A nanobody against PtsN, edit by edit

The starting design was a 124-residue nanobody (VHH) modelled against PtsN, the bacterial PTS IIA-like nitrogen-regulatory protein. All structures and binding outcomes here were predicted by computation, and none was measured.

Target sequence: MAFIDLIEPSVVQIPVRSKTKSEVLRELVDLLDKAGKLISADKALSALLDREAKGSTGLEEGIAVPHAKCDAVDQLTVAIGIAPDGIDFQAMDGKPSNLFFLLLAPPEQAGQHIEALSEIAKLTRSKSFCRLLLASQTPEEVVELFQEE

Starting design: QVQLVESGGGLVQAGGSLRLSCAASGFLSRLTLMAWFRRAPGKEREFVAAILLIFNDTYYTDSVKGRFTISRDHAKNTVSLQMNSLRPEDTAVYYCARSDSGRGSLPEEYFDYWGQGTRVTVSA

Predicted starting complex, target first:
């Protein structure tokens, strides 16, 4: 199952309300927990923080892809966050992050995890696509953009 | 043309260490997945370790976790495999492999480019 098939309104946060890296991770984990996507929110957050400590997942041009392998999910799981005003996510280019693609996978699905990370990286090279995402006002608008891809 | 050249193989006593290097010609994009595979005598080629260059995320087969470390040197355009606490069952020809497609499975058929291999022999 491609990661775009996992995108539904319940896993999209507009706007992200958090101001710091750890708060953003908690906010998106809480979103997934409310959507019934997590076995354990605490384990998911811990795995994301542990992975982030090994090196920032904030890419250039306002994109961040926080991700982890952990037993807190039983399948590939995605959340999307949009922060129009930008958040300091300690990105590689030192600039704020506006689009968050949070990705979790169980350890036995490493291949699916790698594939999803690569798909996100490909899609986010499109500046026009990222502008459309950033301009979205509702989770439903975000879902529609991926369905038209 | 993409070329991958392995080096650093040799004979080593059990418990010892070796560092393999893979020199890549050409551009390594952020989407590139680099891996090491090995083929032991009489066996099929098996996955050992991989690094996804965009995030430097690493992956290991269970039998080498904690003993082997895959890493990247940006300046030299190389990927290395540090092999510690070597065992006789690590004896194999080690191959460097590259995938630019980012396909999610780690079976060898998803890797587009391969080196010719470097032999590692671990004596008891």

Residues are numbered sequentially along each chain, not by an antibody scheme. Much of the starting interface came from the binder's CDR2 loop. Its Phe55 lay against target Thr57, Leu59, Val65, His67 and Leu117, while its Asp57 formed a salt bridge with target Arg51 and a hydrogen bond to His67. Binder Leu33, Leu52, Tyr59 and Leu106 gathered around Ile114 on a target helix. In CDR1, Arg30 paired with target Glu60, and in CDR3, Ser101 made a backbone hydrogen bond to target Lys122. Each variant was built from and compared with the best design so far, called the reference.

1. With Phe55Glu in CDR2, the predicted association with the target deteriorated sharply. The phenylalanine had rested on a largely nonpolar patch and made a backbone hydrogen bond to target Arg51. The glutamate variant could not be placed reliably, so its contacts were unknown. Burying a charge beside target Leu59 and Val65 would plausibly be costly, as would losing the ring's packing.

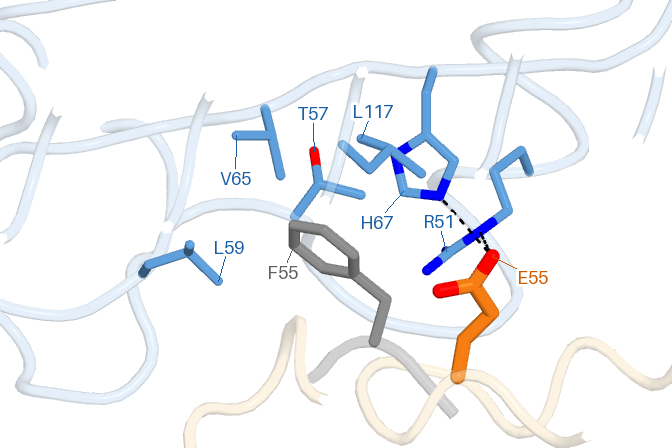
Phe55Glu, with the old side chain in gray, the new one in orange, and target Arg51, Thr57, Leu59, Val65, His67 and Leu117 in blue. Dashes in these pictures mark polar contacts in a single prediction; some don't hold up in repeat predictions, and the text doesn't count them.

2. Once the binder took on Leu31Glu in CDR1, its modelled engagement with the target was enhanced. Leucine had only grazed target Ser118, Ala121 and Lys122. Glutamate made a backbone hydrogen bond to Ser118, lay against Ala121 and Lys122, and formed a salt bridge with target Arg125. An acid probably suited this basic end of the helix. Binder Arg30 also gained a hydrogen bond to target Thr124, although binder Tyr59 lost its packing against target Lys69 and Ile114. This variant became the reference.

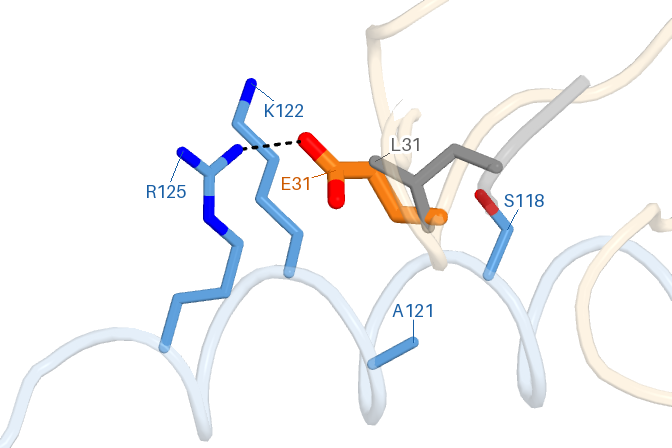
Leu31Glu beside target Ser118, Ala121, Lys122 and Arg125.

3. Phe55Gln with Gly102Asp: computed binding fell far below that of the reference. Phe55 had covered the patch around target Leu59, while Gly102 in CDR3 had only brushed target Glu115, Ser118 and Glu119. No dependable model of the complex emerged. Losing the ring was a likely cause, but an aspartate near those glutamates could also have hurt.

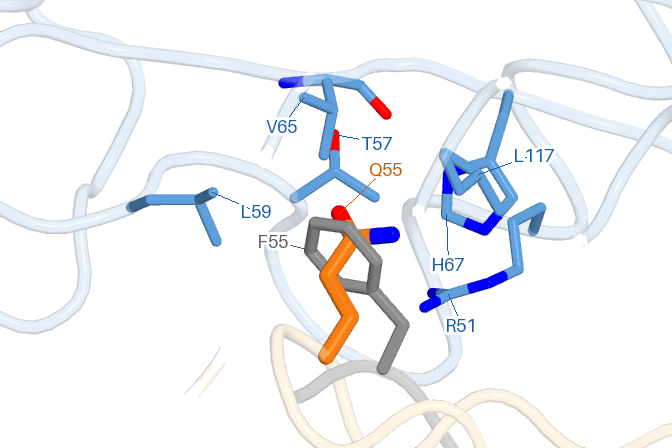
Phe55Gln among target Arg51, Thr57, Leu59, Val65, His67 and Leu117.

4. Benchmarked against the reference, the Leu106Arg variant ranked lower for predicted binding. This CDR3 leucine had made a backbone hydrogen bond to target Glu115, whereas arginine found no lasting partner, despite that nearby acid. New contacts from binder Tyr59 to target Lys69, His113 and Ile114 apparently did not compensate.

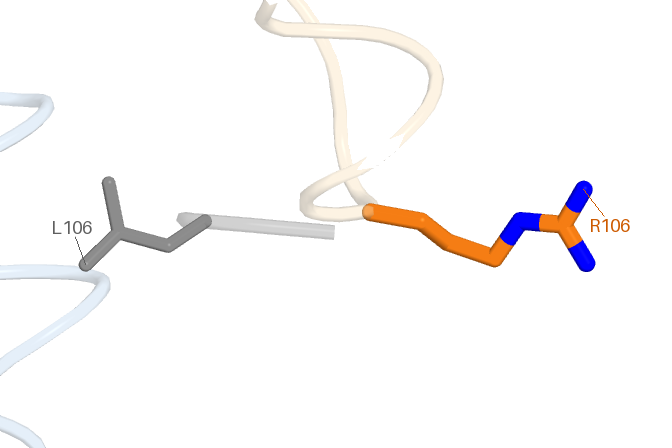
Leu106Arg, with the old binder laid onto the new pose and no target residue near enough to draw.

5. When Gly104Arg was introduced into the reference, modelled binding was weakened. The CDR3 glycine had skimmed target Glu115, and arginine held no consistent contact. So small a change in contacts did not explain the result, though the loop may have needed glycine's small size or backbone freedom.

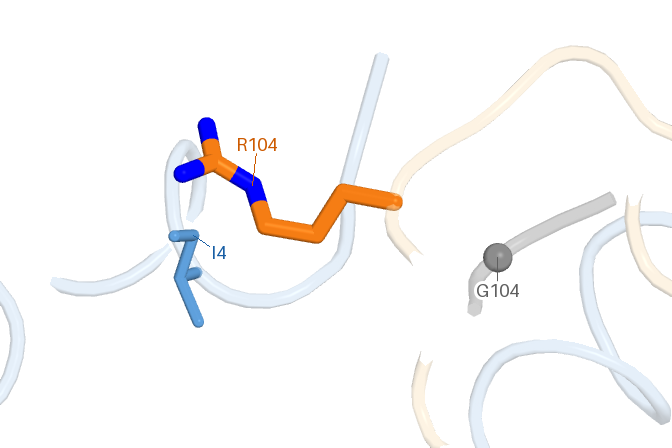
Gly104Arg near target Ile4, with the old binder laid onto the new pose.

6. Leu52Lys with Gly102Gln probably made a worse binder, according to the prediction. Leu52 in CDR2 had nestled against target Ile114, Leu117 and Ser118. Lysine kept Ile114 and hydrogen-bonded to Ser118, but lost Leu117. Binder Gln102 settled against target Lys122, while binder Glu31 lost its contacts with Ser118 and Lys122. A charge may have been unwelcome on the helix's nonpolar face, but neither edit was tested alone.

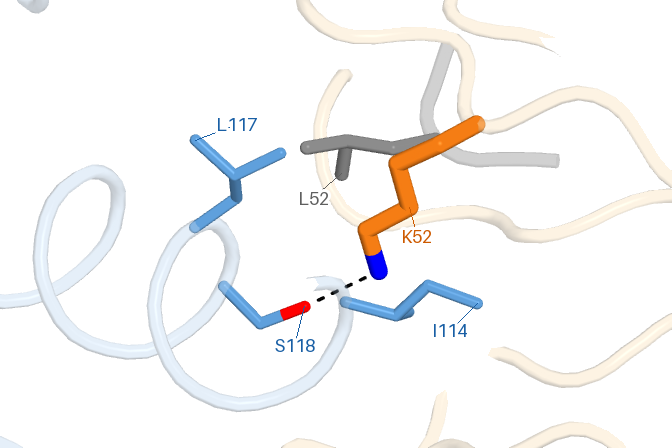
Leu52Lys beside target Ile114, Leu117 and Ser118.

7. With Glu31Asp and Ile51Val, the predicted association seemed to hold. The shorter aspartate lay against target Ala121 and Arg125, without glutamate's salt bridge or its backbone hydrogen bond to target Ser118. Binder position 51 in CDR2 stayed at the fringe of target Ile114. Negative charge near the basic residues may have sufficed without a direct pairing, although the second edit left this uncertain. Neither edit was carried forward.

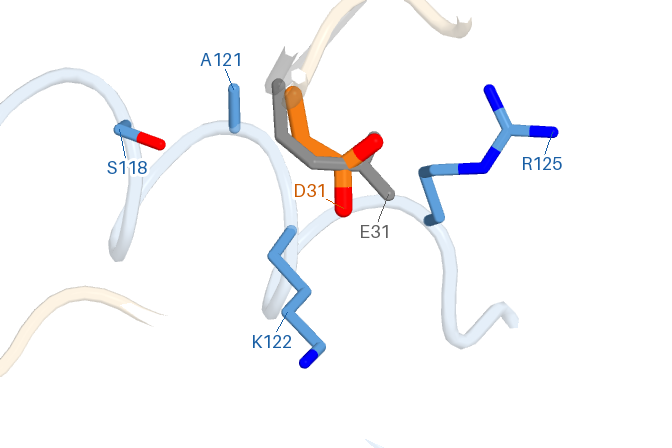
Glu31Asp beside target Ser118, Ala121, Lys122 and Arg125.

8. Once the binder took on Phe55Ser, its expected engagement was severely impaired. The ring's contacts with target Thr57, Leu59, Val65 and His67 gave way to a complex that could not be modelled with confidence. Since serine is uncharged, charge alone could not account for the results at this position. The likelier common cause was the loss of a large hydrophobic side chain.

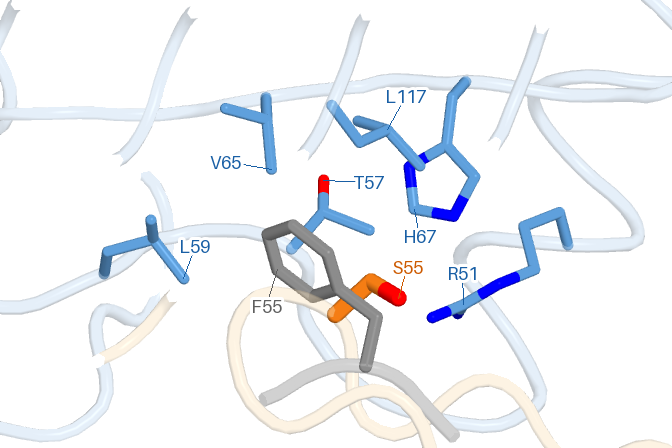
Phe55Ser among target Arg51, Thr57, Leu59, Val65, His67 and Leu117.

9. Leu52Thr: computed binding deteriorated relative to the reference. Threonine still met target Ile114 but no longer reached Leu117 or Ser118, and binder Glu31 lost its backbone hydrogen bond to Ser118. Binder Phe55 and Tyr59 picked up some packing. Read alongside the lysine variant, this suggested that position 52 needed both the reach and the nonpolar character of leucine.

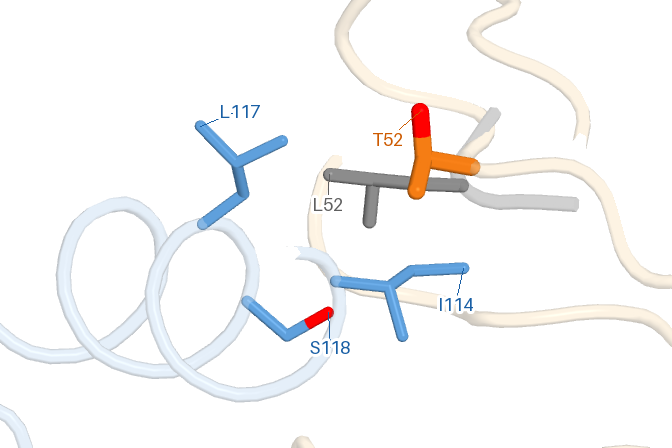
Leu52Thr beside target Ile114, Leu117 and Ser118.

10. Set against the reference, the variant with Arg30Phe and Ile51Leu ranked lower for predicted binding. Arg30 had leaned on target Leu59 and hydrogen-bonded to Thr124 and the backbone of Ala121. A phenylalanine side chain cannot donate such bonds, and neither new residue kept a stable contact. Neighbouring binder Glu31 also lost its hold on target Ser118 and Ala121. Arginine's lost bonds offered a plausible explanation, though Ile51Leu could have contributed.

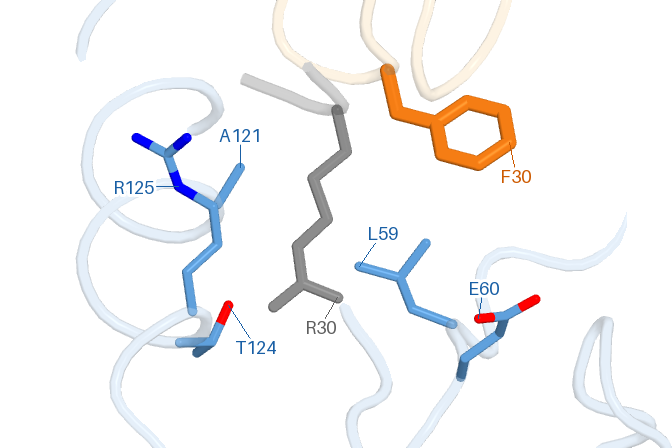
Arg30Phe with target Leu59, Glu60, Ala121, Thr124 and Arg125.

11. When Gly104Lys was introduced, modelled binding to the target was weakened. Glycine's faint contact with target Glu115 disappeared and lysine found no regular partner, although binder Asp57 gained packing against target His67. As with arginine here, the contacts explained little. Added bulk, positive charge or lost flexibility could each have been responsible.

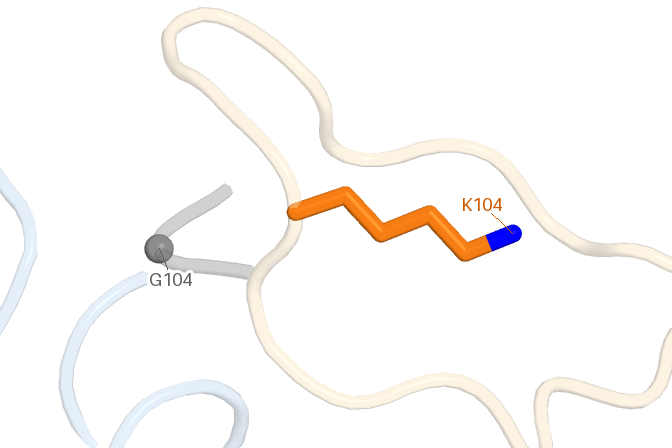
Gly104Lys, with the old binder laid onto the new pose and no target residue near enough to draw.

12. Glu31Tyr was predicted to give a probably poorer binder. Tyrosine rested against target Ala121 and Arg125 but lacked the salt bridge and the backbone hydrogen bond to target Ser118. Binder Arg30 also lost a hydrogen bond to target Thr124. Aspartate had touched the same residues as tyrosine without an evident penalty, which pointed to negative charge as the useful property at position 31.

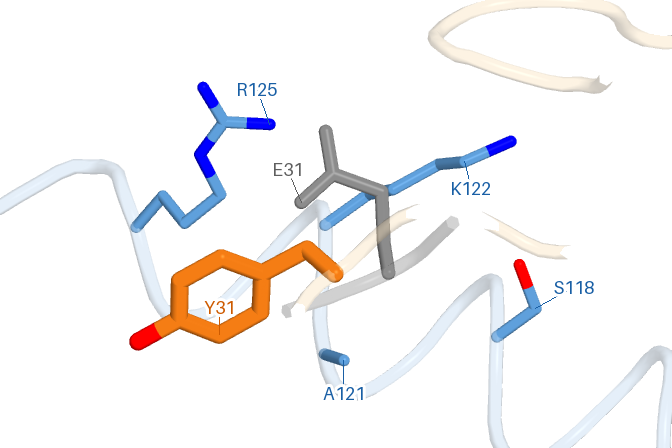
Glu31Tyr beside target Ser118, Ala121, Lys122 and Arg125.

13. With Ser101Gln in CDR3, the computed association seemed to improve. In this comparison, serine and glutamine alike made only glancing contact with target Lys122, so the contacts did not reveal why the longer polar side chain helped. The variant became the reference, now carrying Leu31Glu and Ser101Gln.

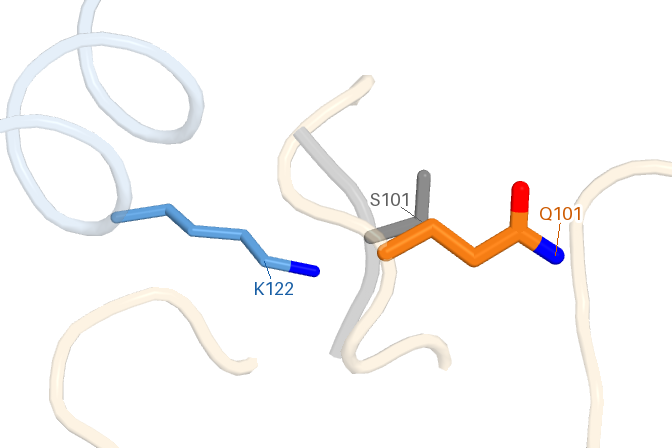
Ser101Gln beside target Lys122.

14. Once the binder took on Ser29Pro in CDR1, its predicted engagement was preserved. Serine had scarcely reached target Arg125, and proline made no persistent contact. Elsewhere, binder Thr58 lost a backbone hydrogen bond to target Lys69. Position 29 appeared peripheral enough to tolerate proline's rigid backbone, but the edit was not kept.

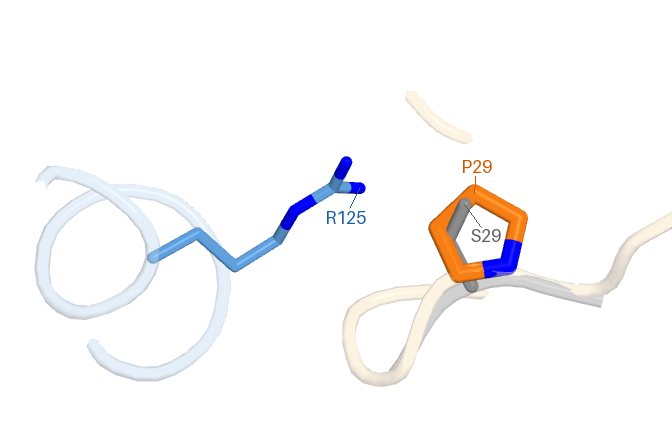
Ser29Pro near target Arg125.

15. Gly102Arg with Ser105Gly: modelled binding improved over the reference. In that reference, Gly102 had shared a backbone-to-backbone hydrogen bond with target Glu119. Arginine instead formed a salt bridge with Glu149 at the end of the target chain, while binder position 105 remained marginal to target Glu115. Binder Arg30 exchanged its contacts with target Ala121 for a salt bridge with Glu60, and binder Ser99 gained a hydrogen bond to target Lys122, though binder Glu31 lost its bond to target Ser118. The new charge pairs and a more flexible CDR3 may both have helped. Both edits entered the reference.

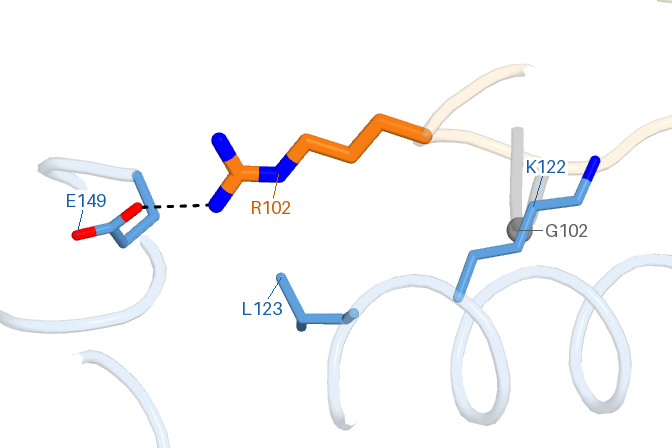
Gly102Arg with target Lys122, Leu123 and Glu149, the old binder laid onto the new pose.

16. Compared with the reference, the variant with Arg102Pro and Arg103Ile ranked lower for predicted binding. Proline traded the salt bridge with target Glu149 for packing against Ile114 and Ser118. Binder position 103 touched the target only lightly before and after, and binder Glu31 lost packing against target Ala121 and Arg125. The lost charges or a stiffer loop might have been the cause, but the two edits could not be separated.

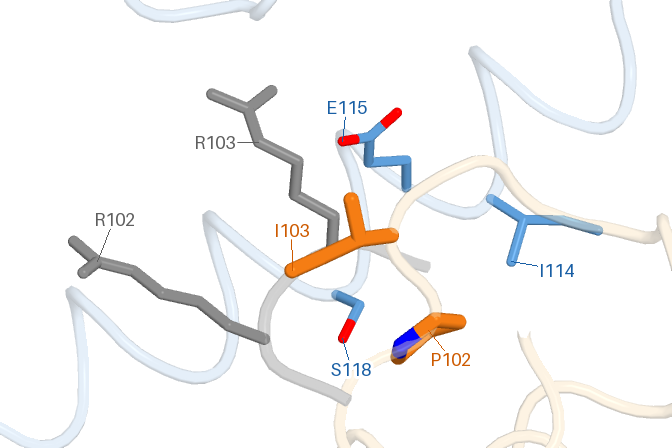
Arg102Pro and Arg103Ile with target Ile114, Glu115 and Ser118, the old binder laid onto the new pose.

17. When Asp57Asn and Gly105Ser were introduced, computed binding was weakened. Asparagine kept the hydrogen bond to target His67 and the contact with Leu117, and added Ile114, but the neutral amide lost the salt bridge with target Arg51. The restored Ser105 hydrogen-bonded to target Glu115, while binder Ile54 lost contact with target Met92. The missing charge pair was a reasonable suspect, although removing the glycine may also have mattered. The reference stood.

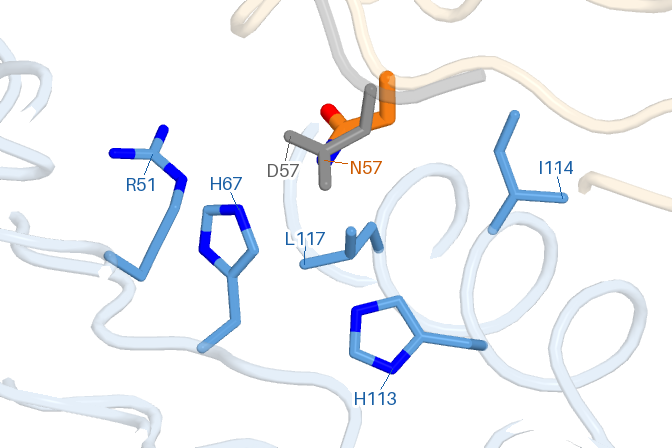
Asp57Asn among target Arg51, His67, His113, Ile114 and Leu117.

The best design overall was variant 15, carrying Leu31Glu, Ser101Gln, Gly102Arg and Ser105Gly. It ranked far above the starting design for predicted binding, and its interface was modelled with moderate confidence.

Final design: QVQLVESGGGLVQAGGSLRLSCAASGFLSRETLMAWFRRAPGKEREFVAAILLIFNDTYYTDSVKGRFTISRDHAKNTVSLQMNSLRPEDTAVYYCARSDQRRGGLPEEYFDYWGQGTRVTVSA

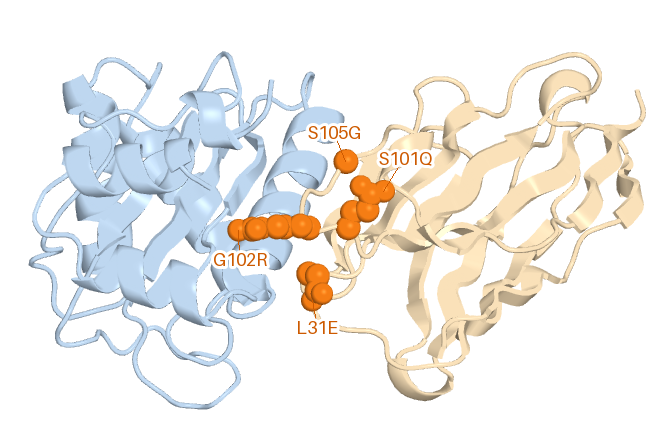
The whole final complex, with the target in pale blue, the binder in pale orange and the side chains that differ from the start as orange spheres.

Against this target, the predictions favored a hydrophobic centre with matched charges around it. The clearest preference was for a large nonpolar side chain at binder position 55, where phenylalanine covered target Thr57, Leu59, Val65 and His67. Leucine was preferred at binder positions 52 and 106, which joined Leu33 and Tyr59 around target Ile114. Beside this centre, the predictions favored an acid at binder position 31, facing target Lys122 and Arg125, and glutamine at 101, for reasons that stayed unclear. On the weaker evidence of paired edits, they also favored glycine at 105 and binder Arg30, Asp57 and Arg102, opposite target Glu60, Arg51 and Glu149 respectively.

The changes to avoid, by these predictions, were above all polar or charged replacements for binder Phe55. Also disfavored were a smaller polar residue at 52, an uncharged residue at 31, and long basic side chains at 104 or 106, where they found no partner on the target.